# Tuning an antibody interface against a DUF2344 domain-containing protein

The target was a DUF2344 domain-containing protein from Candidatus Omnitrophota: MSICYDATFHKKGEMVYISHLDLMTLFRRAIRRAALPFVLTGGFTPRVKISIPRALKLGRESNREEMSFWLTEEMPAERIAELMNRELPEGIRVVEIHEGCGTKRG

The starting binder was an antibody Fv: VH: EVTLKESGPALVKPTQTLTLTCTFSGFSLIKGGMGTGWIRQPPGKALEWLANIEINNEKYYNPSLKNRLTISKDTSKNQVVLTMTNMDPVDTATYYCARLYRGSFGVWGQGTMVTVSS VL: DIQMTQSPSSLSASVGDRVTITCLASEDIYNDLAWYQQKPGKAPKLLIYAADNLYSGVPSRFSGSGSGTDYTLTISSLQPEDFATYYCQQNDIFPFTFGGGTKVEIK

The site centered on target strands bearing Asp6, His10 and Arg93 through Glu99, flanked by a helix carrying Ala77 and Glu78 and by basic loops carrying Arg54, Lys57, Arg60 and Arg64. Binder residues take the prefix H: or L: for the heavy or light chain, and target residues take none. Numbering runs sequentially along each chain.

All structures and binding changes were computed, not measured in the lab. Each variant was compared with its parent, the best design up to that point.

## 1. H:G33N

H:Gly33, in CDR-H1, formed a backbone-to-backbone hydrogen bond with target Ile97. The H:G33N variant was predicted to bind less tightly than the parent and was set aside. It could not be placed reliably on the target, so its contacts are unknown. Asparagine may have been too large or too polar for a spot where the backbones met.

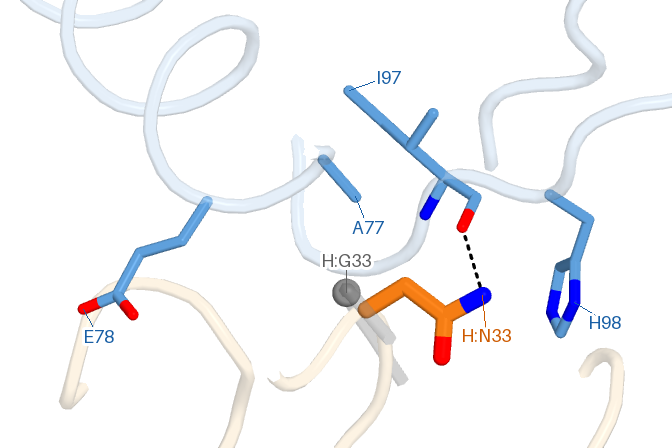
H:G33N near Ala77, Glu78, Ile97 and His98, with the old side chain in gray, the new one in orange and target residues in blue. Dashes in these pictures mark polar contacts in a single prediction; the text follows the consensus of the predictions, so the two can differ.

## 2. H:M34A

The neighboring H:Met34 rested against Glu96 and His98. As a result of H:M34A, predicted affinity increased greatly, and this variant became the parent. Alanine still touched Glu96 but no longer reached His98, and H:Glu54 lost its hydrogen bond to His10. Those losses do not explain the gain, but methionine's bulk may have kept the loop from settling against the strand.

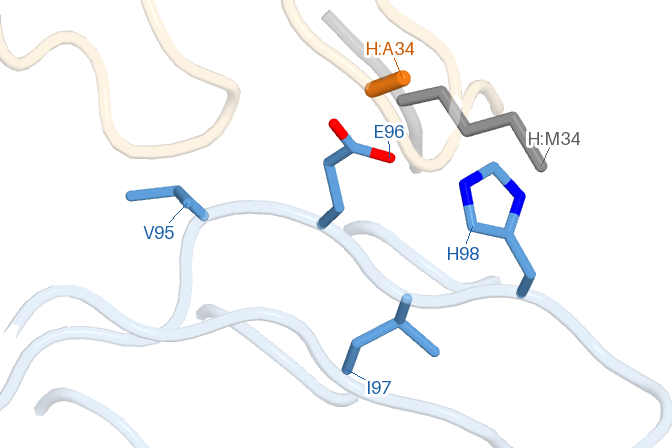
H:M34A beside target Val95, Glu96, Ile97 and His98.

## 3. L:N91D

L:Asn91, in CDR-L3, only grazed Asn63 and Arg64. Modeling suggested that, upon L:N91D, the binder lost much of its affinity, so the parent was kept. Aspartate formed a salt bridge with Arg64, which leaves the loss unexplained by contacts alone. Placing another acid next to L:Asp92, and stripping water from it, may have cost more than the bridge returned.

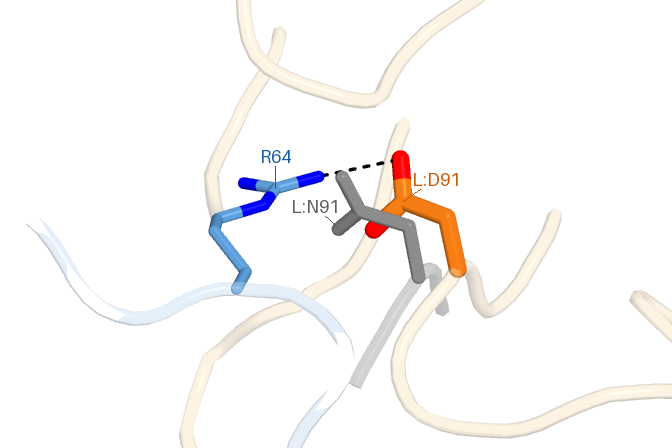
L:N91D with target Arg64.

## 4. H:E58Y

H:Glu58, in CDR-H2, lay at the fringe of His10 and Arg93. With H:E58Y in place, the binder was expected to bind more loosely, and the mutation was dropped. Tyrosine leaned on Arg93, while H:Asn56 gained contact with Ala81 and a hydrogen bond to Asn85. These additions do not account for the decline, a reminder that more contact need not mean a better interface.

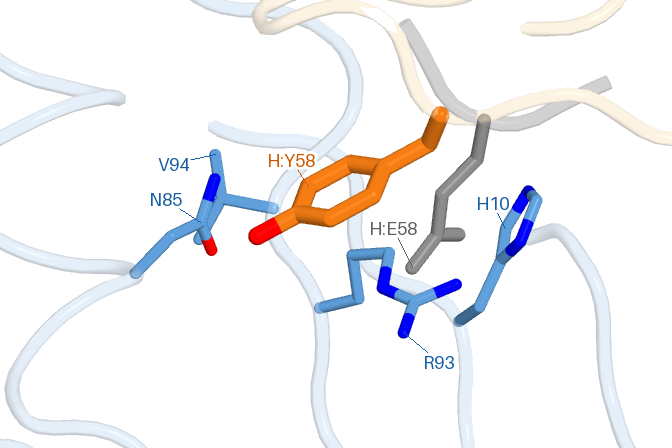
H:E58Y near target His10, Asn85, Arg93 and Val94.

## 5. L:N53W

L:Asn53, in CDR-L2, hydrogen-bonded to the backbone of Lys104 near the target's C terminus. The L:N53W variant was predicted to bind about as well as the parent, which was retained. Tryptophan spread across target Gly102, Thr103 and Lys104, and L:Asp52 gained a salt bridge to Lys104. Chain ends are often mobile, so covering this one may have offered little.

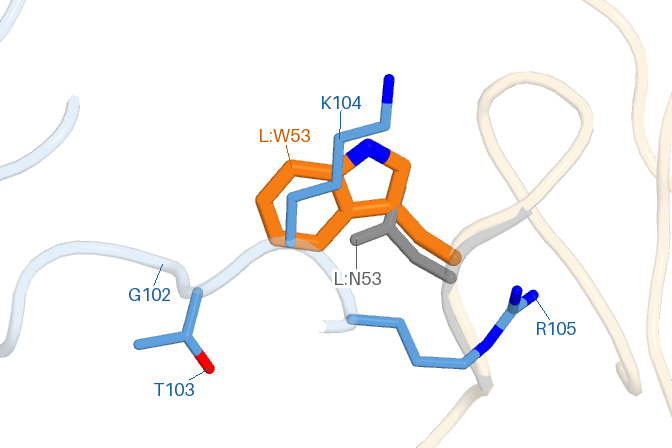
L:N53W alongside target Gly102, Thr103, Lys104 and Arg105.

## 6. L:F94N

The ring of L:Phe94, in CDR-L3, lay against Asn63. After L:F94N, computed affinity held roughly steady, and the parent stayed. Asparagine scarcely reached Asn63. Elsewhere, H:Glu58 gained a hydrogen bond to His10, and L:Glu27 lost its salt bridge to Arg60. Either the ring contributed little or these changes offset one another.

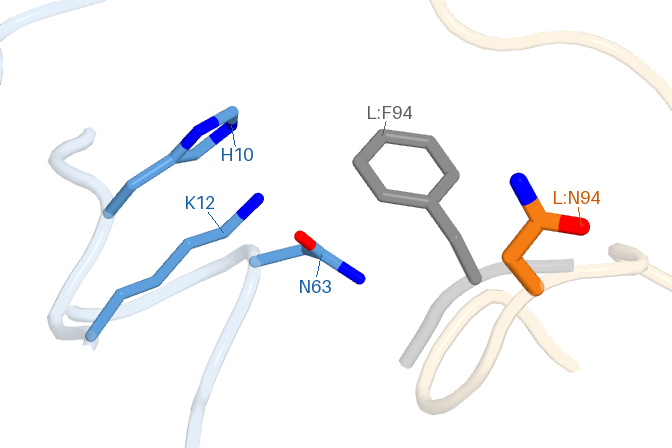
L:F94N near target His10, Lys12 and Asn63.

## 7. L:E27Q

L:Glu27, in CDR-L1, formed a salt bridge with Arg60. Modeling suggested that, upon L:E27Q, the binder retained about the same affinity, leaving the parent unchanged. Glutamine, similar in size but neutral, only brushed Arg60, and the bridge from L:Asp32 to Arg54 also disappeared. Both pairings seemed dispensable, as salt bridges exposed to water often are.

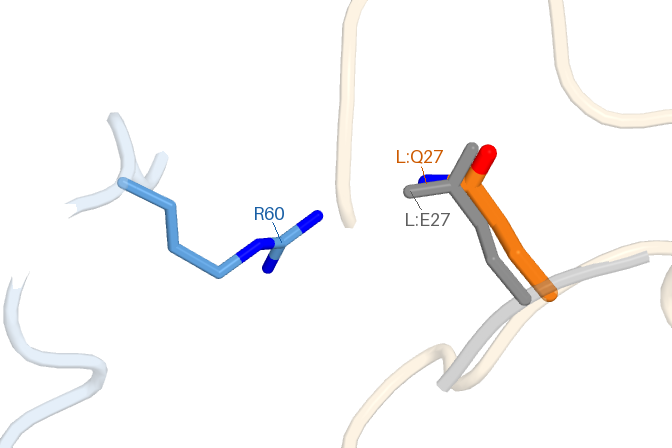
L:E27Q with target Arg60.

## 8. L:A50V

L:Ala50, in CDR-L2, made marginal contact with Arg64. Once L:A50V was introduced, the binder was expected to bind much as before, and the mutation was not carried forward. The larger valine reached Arg64 and sat against it. There was apparently room for the branched side chain, but little reward for nonpolar surface beside this charged residue.

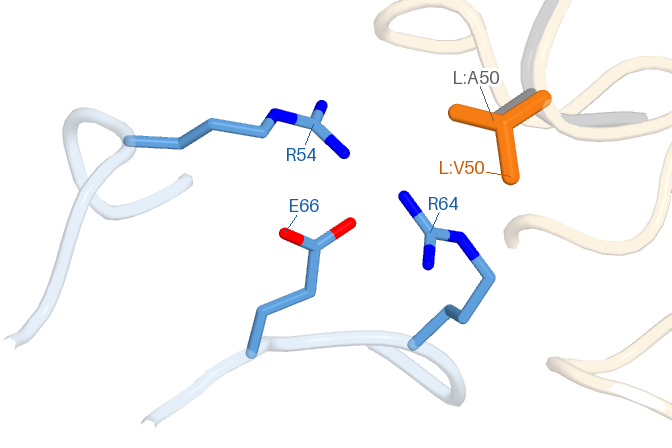
L:A50V near target Arg54, Arg64 and Glu66.

## 9. H:G103D

H:Gly103, in CDR-H3, hydrogen-bonded through its backbone to Glu96. The H:G103D variant was predicted to bind far less tightly than the parent and was discarded. No dependable model of the complex emerged, so any explanation is tentative. A carboxylate this close to Glu96 could have repelled it and disrupted the backbone bond.

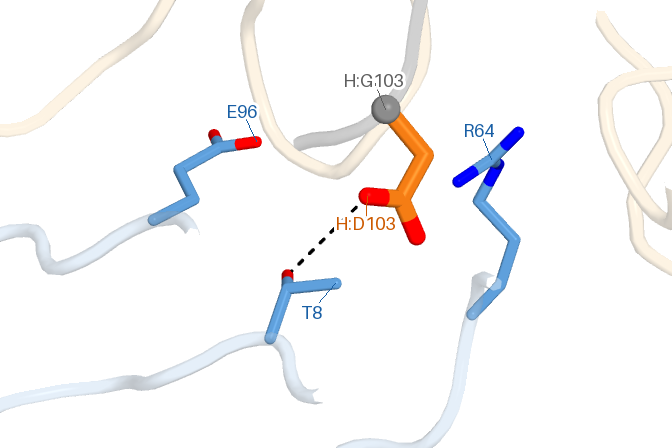
H:G103D near target Thr8, Arg64 and Glu96.

## 10. H:K31T

H:Lys31, in CDR-H1, only skimmed Ala77 and Glu78 on the target helix. Following H:K31T, predicted affinity was essentially unchanged, so the lysine stayed. Threonine touched Pro76, and its backbone hydrogen-bonded to those of Ala77 and Glu78, while H:Ala34 lost contact with Glu96. The loop seemed to trade strand contact for helix contact without net benefit.

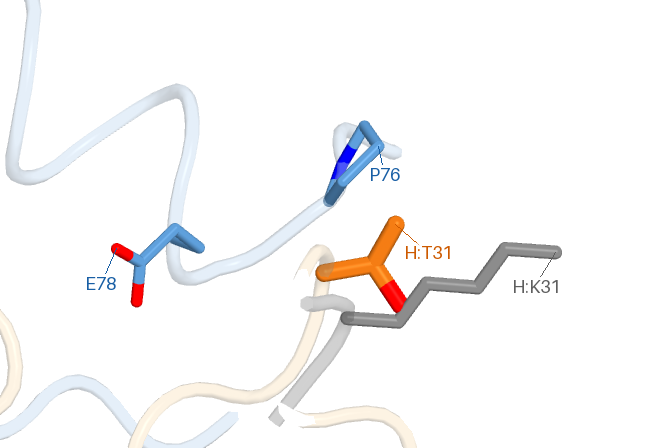
H:K31T near target Pro76 and Glu78.

## 11. H:G33A

In the parent, H:Gly33 still made its backbone bond with Ile97. Modeling suggested that, upon H:G33A, the binder gained affinity, and H:G33A/M34A became the parent.

Alanine kept that bond and nestled against Ala77 and Glu78. Nearby, H:Ile30 gained contact with Pro76 and a backbone bond to Ala77, and the backbone of H:Lys31 paired with that of Glu99. L:Glu27 lost its bridge to Arg60, and L:Asp32 its close packing with Arg64. A methyl group probably filled a small space and steadied the loop where asparagine had not fit.

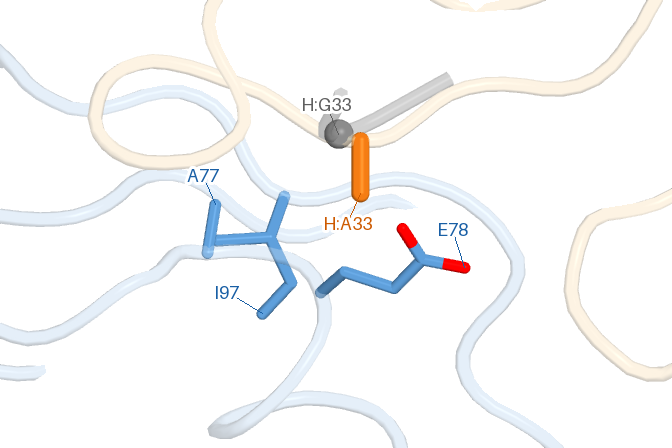
H:G33A beside target Ala77, Glu78 and Ile97.

## 12. L:D32R

L:Asp32, in CDR-L1, formed salt bridges with Lys57 and Arg64. Once L:D32R reversed its charge, the binder was expected to bind more loosely, so the aspartate was kept. Arginine lay against Arg64, hydrogen-bonded to its backbone and paired with Glu65, but it also brought positive charge close to Arg54 and Arg64. Repulsion and the lost bridges likely outweighed the new contacts.

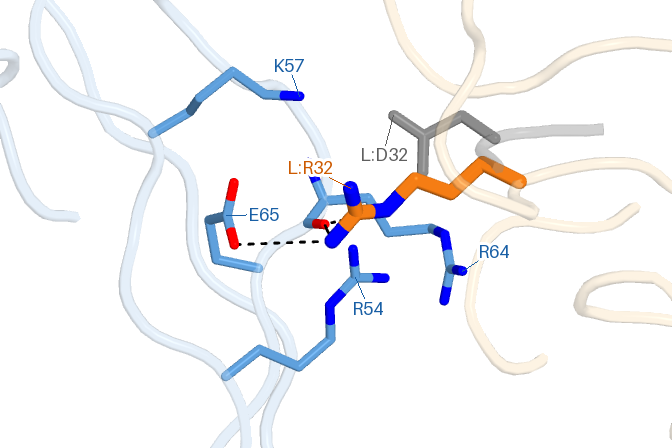
L:D32R among target Arg54, Lys57, Arg64 and Glu65.

## 13. H:R102A

H:Arg102, in CDR-H3, pressed against Asp6 in a salt bridge, while its backbone bonded to Glu96. As a result of H:R102A, predicted affinity decreased, and the parent was retained. Alanine preserved only the backbone bond. This suggested that the long, positive side chain made its own contribution by reaching Asp6.

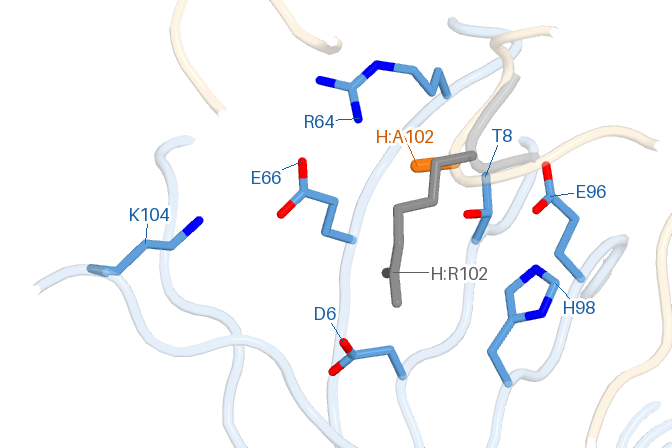
H:R102A with surrounding target residues, including Asp6, Glu66, Glu96 and His98.

## 14. H:K31T

In the H:G33A/M34A parent, H:Lys31 formed salt bridges with Glu74 and Glu99, and also lay along Glu99 with a bond between their backbones. Modeling suggested that, upon H:K31T, this binder suffered a large loss of affinity, and the mutation was rejected.

Threonine made only glancing contact with Ala77 and Glu78, and H:Ile30 came away from Pro76. Closer packing of L:Asp32 with Arg64 and a backbone bond from L:Asp92 to Asn63 did not compensate. The same mutation had been neutral in variant 10, probably because the lysine engaged its acidic partners only after H:G33A. A mutation's effect can depend on its parent.

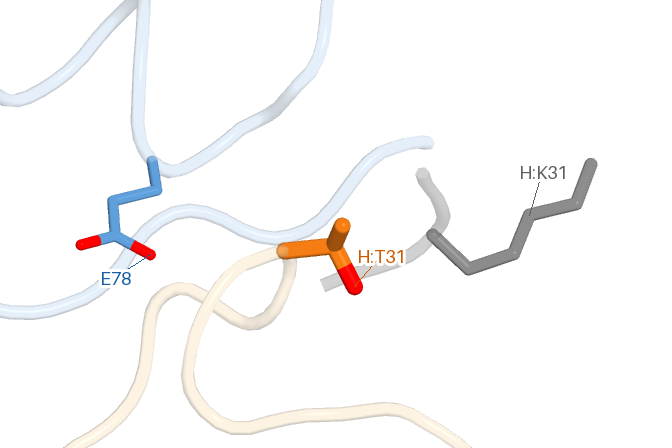
H:K31T near target Glu78, with the old binder laid onto the new pose.

## 15. H:G103M

H:Gly103 still offered only its backbone bond to Glu96. Once H:G103M was introduced, the binder was predicted to bind more tightly, and the mutation was kept. Methionine preserved the bond and extended across His10, Asn63 and Arg64. H:Glu54 regained its hydrogen bond to His10, while H:Tyr60 no longer rested on that residue. A flexible, uncharged side chain likely filled space that glycine had left empty, without the charge penalty suspected for aspartate.

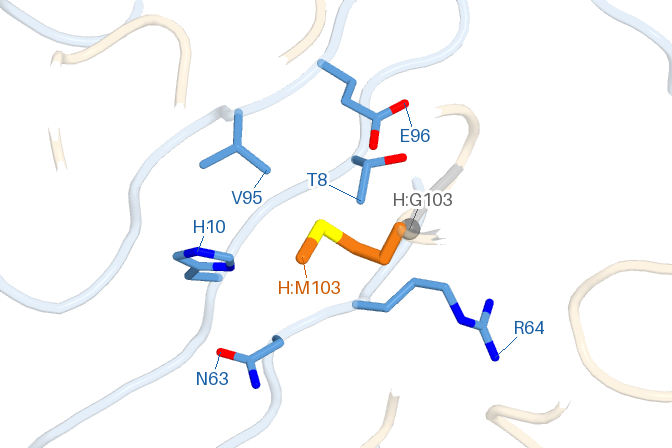
H:G103M among target residues including His10, Asn63, Arg64 and Glu96.

## The resulting design

The best design was H:G33A/M34A/G103M, which had a confidently modeled interface and was predicted to bind far more tightly than the start: VH: EVTLKESGPALVKPTQTLTLTCTFSGFSLIKGAAGTGWIRQPPGKALEWLANIEINNEKYYNPSLKNRLTISKDTSKNQVVLTMTNMDPVDTATYYCARLYRMSFGVWGQGTMVTVSS VL: DIQMTQSPSSLSASVGDRVTITCLASEDIYNDLAWYQQKPGKAPKLLIYAADNLYSGVPSRFSGSGSGTDYTLTISSLQPEDFATYYCQQNDIFPFTFGGGTKVEIK

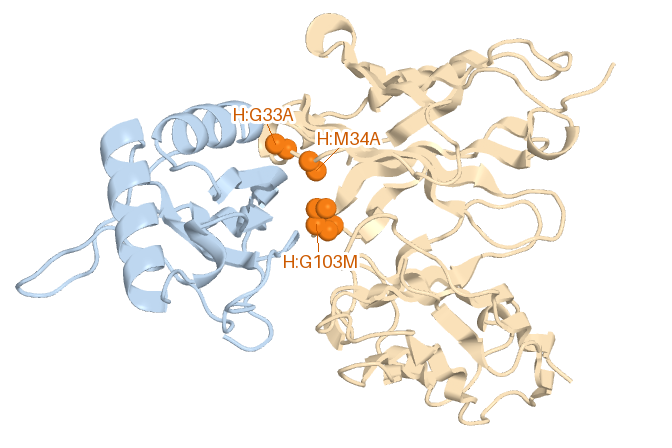
The whole final complex, with the target in pale blue, the binder in pale orange and side chains that differ from the start as orange spheres.

## What this target wants

The predictions favored heavy-chain loops that hydrogen-bond through their backbones to target Glu96, Ile97 and Glu99, with side chains sized to the surrounding space. That meant small alanines at H:33 and H:34, and a long, nonpolar methionine at H:103 reaching His10, Asn63 and Arg64.

They also favored complementary charges around this core: H:Arg102 against Asp6, H:Lys31 against Glu99 once H:Ala33 was present, and L:Asp32 against Lys57 and Arg64. The mutations tried at L:27, L:50, L:53 and L:94 made little predicted difference.

The models argued against removing or reversing those core-flanking charges, and against asparagine at H:33, methionine at H:34, tyrosine at H:58 and aspartate at H:103 or L:91. Overall, they favored a close fit along the target strand, with matched charges beside it, over simply adding contacts.